How do you grip a surface that mixes charge and grease? The target, a DUF4258 domain-containing protein from Halomonadaceae, presents arginines and lysines alongside aromatic rings and small aliphatic side chains. Charged groups give up their water reluctantly, while oily ones prefer to be covered, and a binder has to accommodate both.

The target sequence is: MKRTAFCDRFQRPVQVTRHAAERMALRRISQEQLETLLEHGSIRHKDDVRLWIAMALAERQDNLVCAAVVLEDRLIVKTVMHHFPWEN

The starting design, an 89-residue minibinder, is: MDELEALERKYENAPYIDPMEVIRDLLDMYDLMDREGASARALRRFYRFIRRIIERMPGGSEEFFDEVEAILRNIRRLIREAGEEEEDF

Modelled complex:
Amino acid sequence: MKRTAFCDRFQRPVQVTRHAAERMALRRISQEQLETLLEHGSIRHKDDVRLWIAMALAERQDNLVCAAVVLEDRLIVKTVMHHFPWEN
Amino acid sequence: MDELEALERKYENAPYIDPMEVIRDLLDMYDLMDREGASARALRRFYRFIRRIIERMPGGSEEFFDEVEAILRNIRRLIREAGEEEEDF
Repeated sequence: MKRTAFCDRFQRPVQVTRHAAERMALRRISQEQLETLLEHGSIRHKDDVRLWIAMALAERQDNLVCAAVVLEDRLIVKTVMHHFPWEN
Repeated sequence: MDELEALERKYENAPYIDPMEVIRDLLDMYDLMDREGASARALRRFYRFIRRIIERMPGGSEEFFDEVEAILRNIRRLIREAGEEEEDF
């Protein structure tokens, strides 16, 4: 579902791109897992608006990493990956 | 398109390609091209650029290549939409 969820951490509604939704479906990443990742994951940022957020979830055997963009009015999830080694 | 040229210059002679940074750049460029309705010509140029990036990263992780291949599939979809319409003119 592409309807907006709200992320308290960033005080913004969440928009998931078509690409990100397709990647989540392929990797069996639930909306709840994405929301947990966004609220509690470790942030590494390249600039003020572009973030990587990563977390190991207790119910999974892998690390989740998402690429997100913080805009004035929303948080956009550009992709979600699994088994991603946390590098630079 | 100026943004694509800037992206190409960023990586043209870069001594190192950061997988996380390039994935972010590719997604941003894809979203821009999709939003602005880029021509088939511009989309093919972007596709070729991504292929060149892949060639320079033989040691990339499986997840990296899987993500980049998904972006390439999305671009092929956009090219078909744009190219078919352009041929009608």

Every structure and outcome here comes from a computational model, and none from a laboratory measurement. In each round, a script makes one or two substitutions in the parent, meaning the best binder so far, and the variant is compared with that parent.

Q: Should R24M+F64Y go forward into affinity maturation?

A: Yes, the pair is predicted to boost binding. Binder Arg24 lies against the target's Arg50, plus against plus. Methionine gives up a hydrogen bond to the target backbone but removes that clash, settling against Lys46, Arg50 and Ala68. Binder Phe64 has no consistent contact, whereas tyrosine reaches the target's Met81, Phe84 and Pro85. Either change could explain the gain, and both enter the parent.

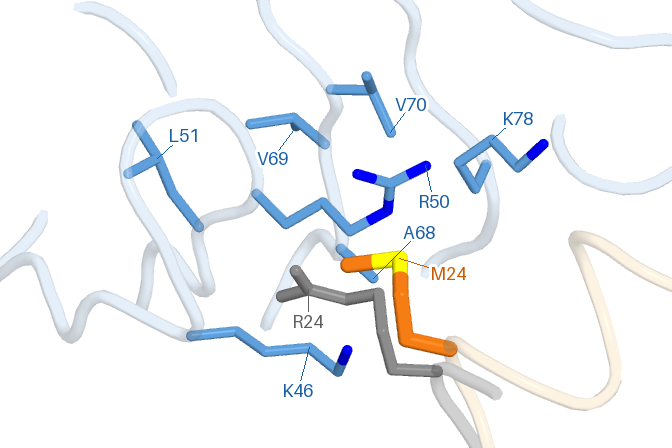
R24M near target Lys46, Arg50 and Ala68, with the old side chain in gray, the new one in orange and target residues in blue. Here and below, any dashes link polar atoms that lie close in one sampled model; the text goes by what most predictions agree on, which may be fewer bonds.

Q: With D25R+L27S, does the binder become less sticky toward the target?

A: Yes, far less sticky in the model. On the binder's second helix, Asp25 forms a salt bridge with target Lys46, which arginine cannot keep. Nearby, Leu27 rests against the target's His19, Lys78 and Thr79, while the small serine only grazes Lys78. Lost attraction and lost packing may both contribute.

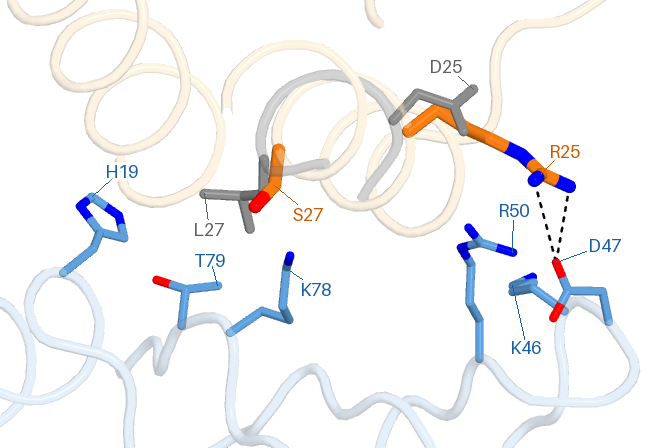
D25R+L27S with target His19, Lys46, Lys78 and Thr79.

Q: How does L27Y+D28W look for binding?

A: Very poor: predicted binding deteriorates sharply. The parent has Leu27's packing and Asp28's salt bridges to target Arg50 and Lys78. The variant cannot be placed reliably on the target, so its contacts are unknown. Two bulky rings may simply not fit, and neither replaces the negative charge.

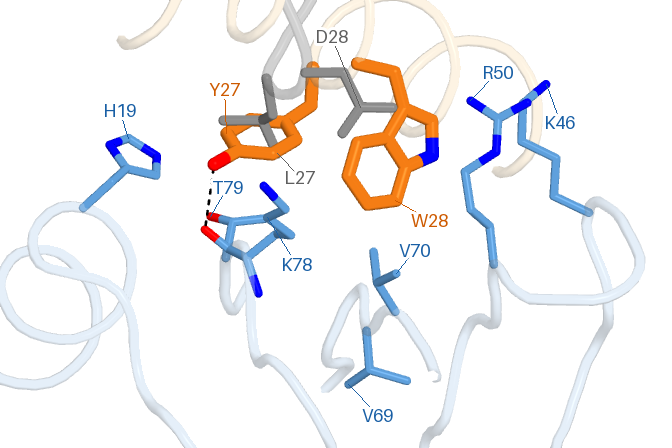
L27Y+D28W with target His19, Arg50, Lys78 and Thr79.

Q: Does E67W belong in the next round?

A: No, it is predicted to undermine binding severely. Glu67, on the binder's fourth helix, hydrogen-bonds to the target's His19 and Thr79 and pairs with its Arg23. Tryptophan keeps hydrogen bonds to the same partners but loses the salt bridge. Binder Asp66 and Ala70 also lose their contacts with Arg23, and Leu27 loses His19, suggesting that the large ring disturbs its surroundings.

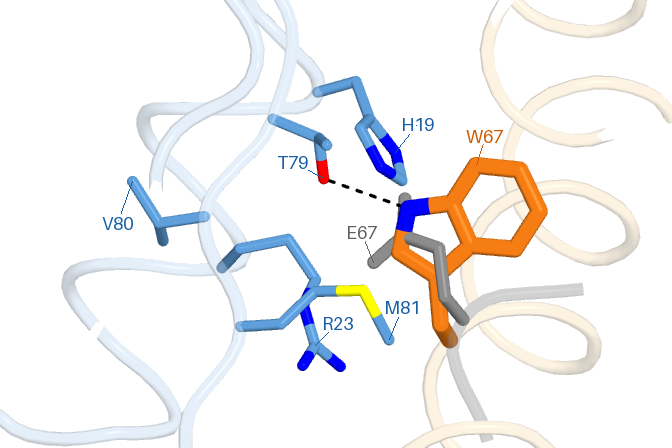
E67W among target His19, Arg23, Thr79 and Met81.

Q: Does M20N+M24Q make the binder less sticky?

A: Yes, it is expected to be much less sticky. Binder Met20 covers the target's Trp52 and Phe84, but asparagine reaches only Trp52. At binder position 24, glutamine trades packing against target Arg50 and Ala68 for Trp52 and a hydrogen bond to the Leu51 backbone. Polar amides probably cover this greasy patch less well, though their separate costs are unknown.

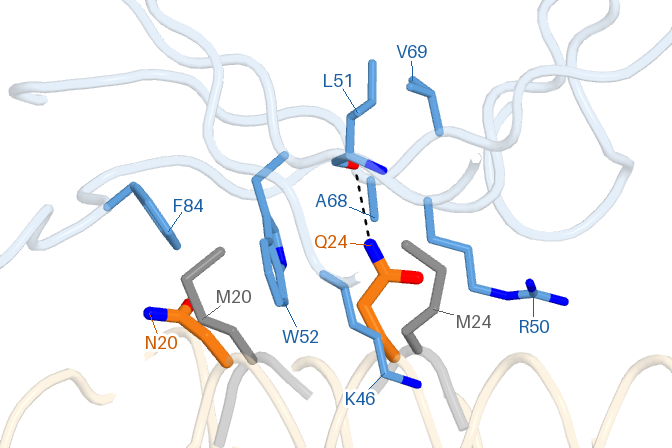
M20N+M24Q with target Arg50, Leu51, Trp52, Ala68 and Phe84.

Q: What is the outlook for E21S?

A: Promising: computed binding improves, and serine joins the parent. Glu21, on the binder's second helix, leans on target Lys46, while serine hardly reaches it. No new contact appears, so the contacts do not explain the gain.

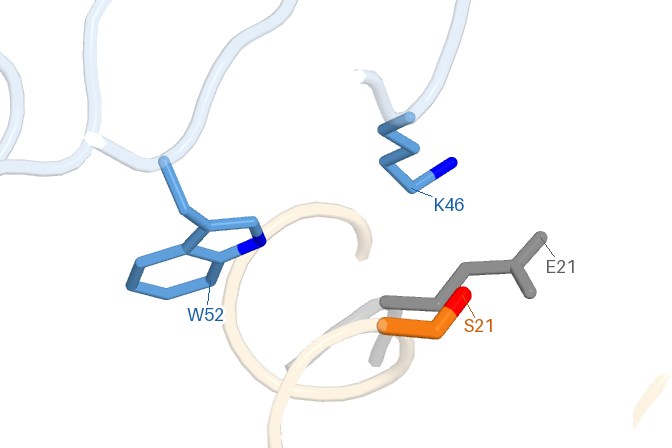
E21S beside target Lys46 and Trp52.

Q: Should L27I be carried forward?

A: No, it weakens modelled binding. Isoleucine keeps leucine's contacts with target Lys78 and Thr79 but misses His19, and binder Glu63 loses its salt bridge to target Arg23. The two side chains are isomers, so shape is the likely issue: isoleucine branches closer to the backbone and fills space differently.

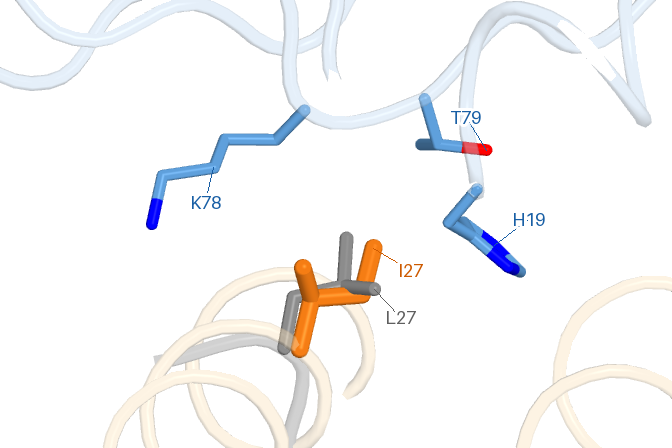
L27I against target His19, Lys78 and Thr79.

Q: Is the binder less sticky with E67R?

A: Yes, drastically so in the prediction. Glutamate's links to target His19, Arg23 and Thr79 give way to a complex too uncertain to interpret. A plausible cause is that a long, positive side chain now sits where the target presents an arginine of its own.

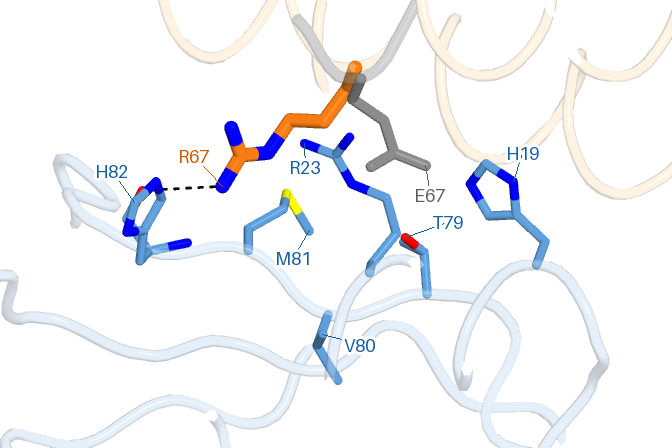
E67R with target His19, Arg23 and Thr79.

Q: How does binding fare with E63Q+R77W?

A: Poorly; it is predicted to decline. Binder Glu63 bridges to the target's Arg23 and Arg27, nestles against Met81 and His82, and hydrogen-bonds to the His82 backbone. Glutamine exchanges all that for contact with target Pro85. Farther along the fourth helix, tryptophan removes Arg77's salt bridge to target Glu22 and its likely repulsion from target Arg18, without finding a steady partner. Either lost charge could matter.

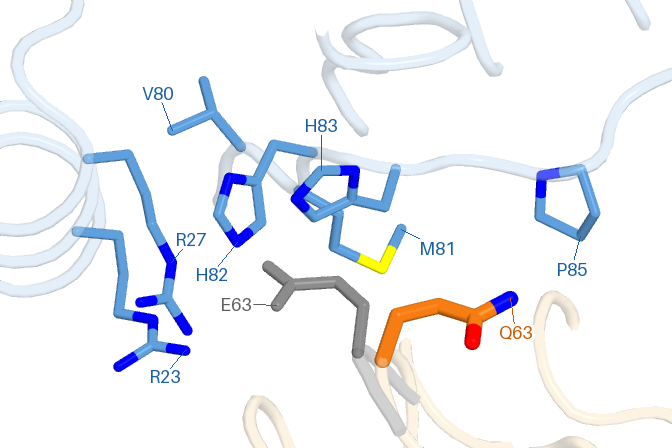
E63Q with target Arg23, Arg27, His82 and Pro85.

Q: Should N74S go into affinity maturation?

A: It is optional, as predicted binding is essentially unaffected. Serine, like asparagine, hydrogen-bonds from the fourth helix to target His19, so either small polar group seems adequate. A salt bridge appears between binder Glu81 and target Arg18 without evident benefit. The parent keeps Asn74.

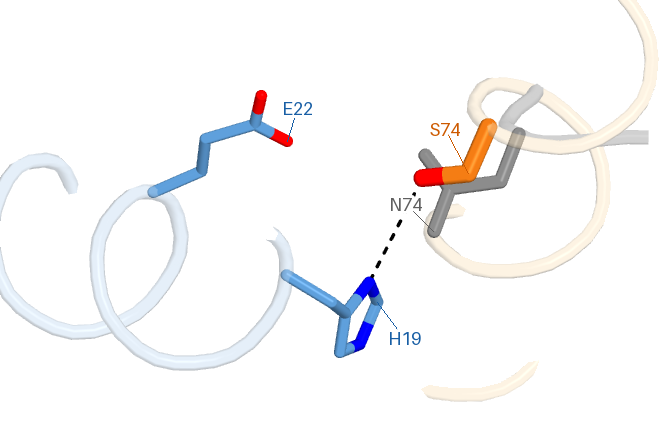
N74S near target His19 and Glu22.

Q: With E63Y, does the binder lose stickiness?

A: Yes, the model has it less sticky. Tyrosine rests on target Pro85, abandoning glutamate's salt bridges to Arg23 and Arg27 and its bond to the His82 backbone. This round isolates binder position 63, and suggests that an aromatic ring cannot make up for a well-placed carboxylate.

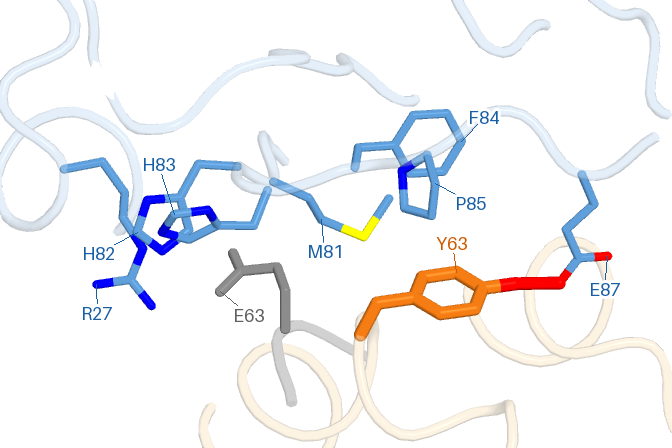
E63Y with target Arg27, His82 and Pro85.

Q: How does D28N+E63R look?

A: Poor, with computed binding falling. Binder Asn28 retains only a hydrogen bond to target Lys78, where aspartate pairs with both Arg50 and Lys78. Binder Arg63 leaves the target's Arg23 and Arg27 for His83 and Pro85. Each change removes an acid facing positive residues, which probably accounts for the decline.

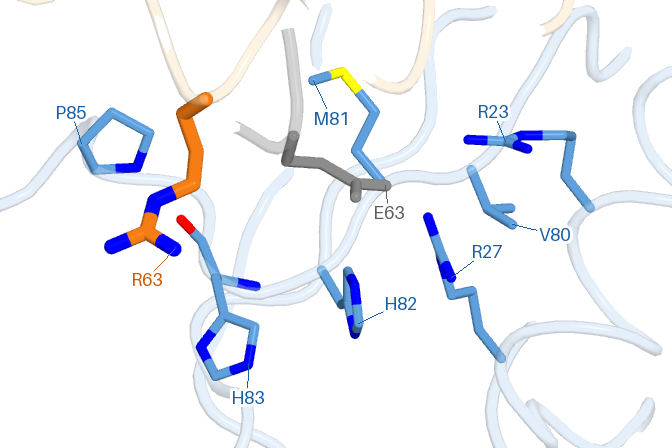
E63R with target Arg23, Arg27, His83 and Pro85.

Q: Is D66Y+E67Q worth taking forward?

A: It is optional; expected binding stays about level, and the parent stands. Binder Asp66 forms salt bridges with target Arg23 and Arg27, which tyrosine merely brushes. Binder Gln67 also forfeits a bridge to Arg23, but preserves the hydrogen bonds to target His19 and Thr79 and adds one to the Val80 backbone. Glutamate's size and hydrogen bonding may therefore matter more at position 67 than its charge.

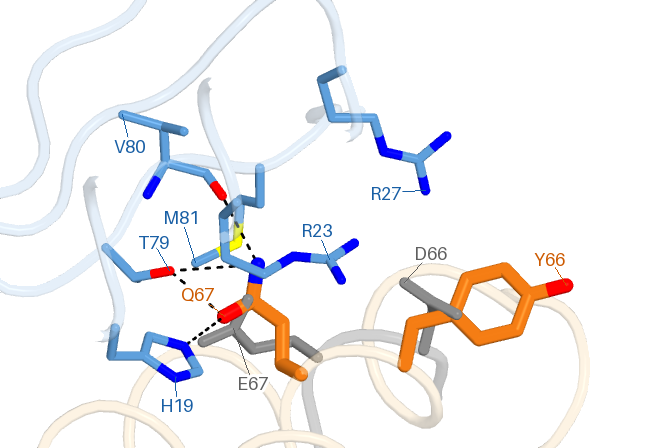
D66Y+E67Q with target His19, Arg23, Arg27, Thr79 and Val80.

Q: Does L27I+I71M leave the binder less sticky?

A: Yes, by a wide predicted margin. Isoleucine again loses leucine's contact with target His19, while binder residue 71 only skims that histidine before and after. The drop exceeds that of L27I alone, which implicates methionine in this pairing, but the contacts do not show why.

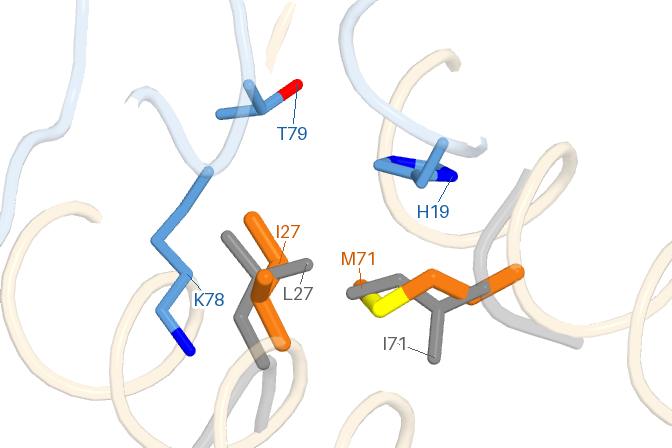
L27I+I71M around target His19, Lys78 and Thr79.

Q: What are the prospects for L27M+E67Y?

A: Very poor: modelled binding falls steeply, and no trustworthy arrangement of the complex emerges. In the parent, Leu27 and Glu67 converge from different helices on target His19 and Thr79. Changing both may disrupt that shared fit, although neither substitution can be blamed separately.

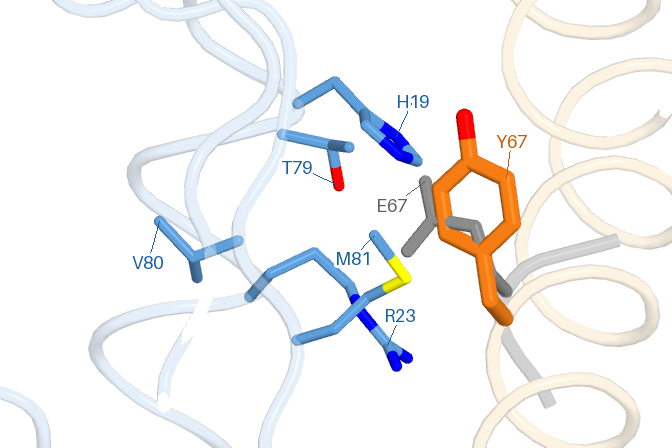
E67Y with target His19, Arg23 and Thr79.

Q: Should M20R+L43F be adopted?

A: It is optional, since predicted binding hardly moves, and the parent is retained. Binder Arg20 loses methionine's contact with target Trp86 and approaches the positive Arg44, yet still covers Trp52 and Phe84. Its long side chain may stand in for methionine in a way that short asparagine cannot. Binder position 43, on the third helix, has no lasting target contact in either form.

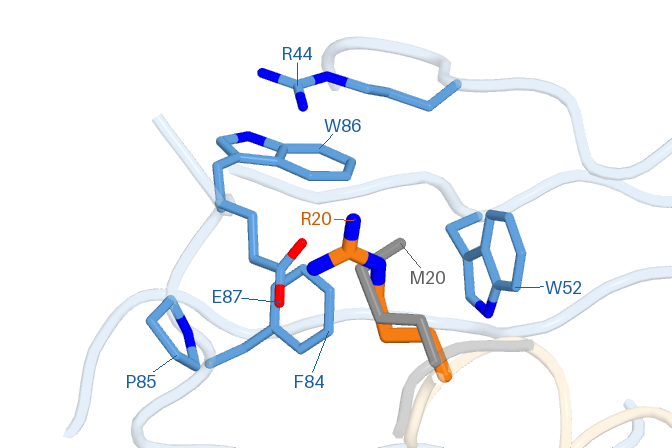
M20R with target Arg44, Trp52, Phe84 and Trp86.

Q: With D18R+N74S, does the binder become less sticky?

A: No, it is predicted to become stickier, and both substitutions are kept. In a binder loop, Asp18 has no steady partner, whereas arginine lightly touches target Glu87, and the backbone of binder Met20 gains a hydrogen bond to that glutamate. Ser74 preserves the bond to target His19, while binder Asp66 loses its bridge to target Arg23. Since N74S alone is neutral, D18R probably drives the gain, perhaps by replacing an acid near Glu87 with a positive charge.

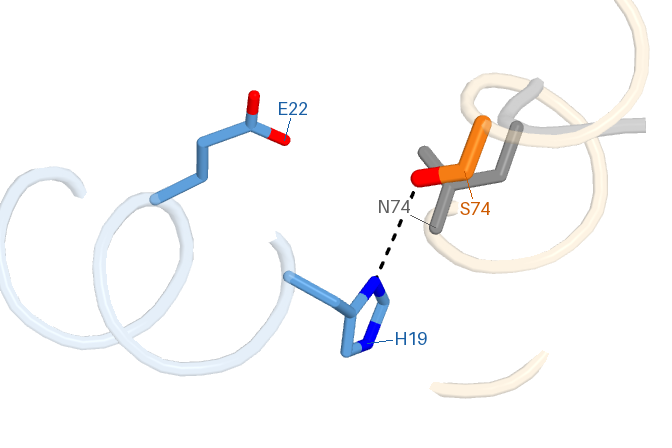
N74S beside target His19 and Glu22.

That variant is the best design overall. It carries D18R+E21S+R24M+F64Y+N74S, has a confidently modelled interface, and is predicted to bind far better than the start.

Its sequence is: MDELEALERKYENAPYIRPMSVIMDLLDMYDLMDREGASARALRRFYRFIRRIIERMPGGSEEYFDEVEAILRSIRRLIREAGEEEEDF

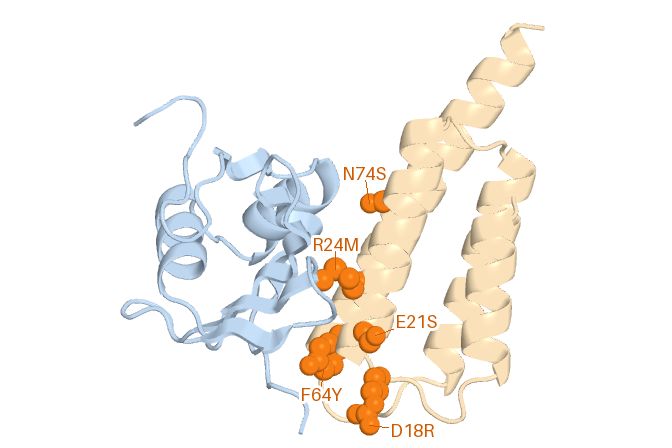
The final complex, with the target in pale blue, the binder in pale orange and the side chains that differ from the start as orange spheres.

So what does this target want? The predictions favor two binder helices that combine fitted hydrophobic side chains with acids facing the target's positive residues. On the second helix, they favor a long side chain at position 20 over target Trp52 and Phe84, methionine at 24 beside target Arg50, and leucine at 27, where even isoleucine falls short. Binder Asp25, Asp28 and Asp31 meet the target's Lys46, Arg50 and Lys78, though none is tested alone.

On the fourth helix, they favor Glu63 facing target Arg23 and Arg27, and a glutamate-sized hydrogen-bonding residue at 67 for target His19 and Thr79. Binder Tyr64 adds packing, with its benefit seen only alongside Met24, and position 74 accepts asparagine or serine. At the binder's margins, Ser21 and probably Arg18 help.

The changes to avoid, by these predictions, are reshaping Leu27, removing the acid at 63, putting a large ring or a positive charge at 67, and turning both methionines at 20 and 24 into amides.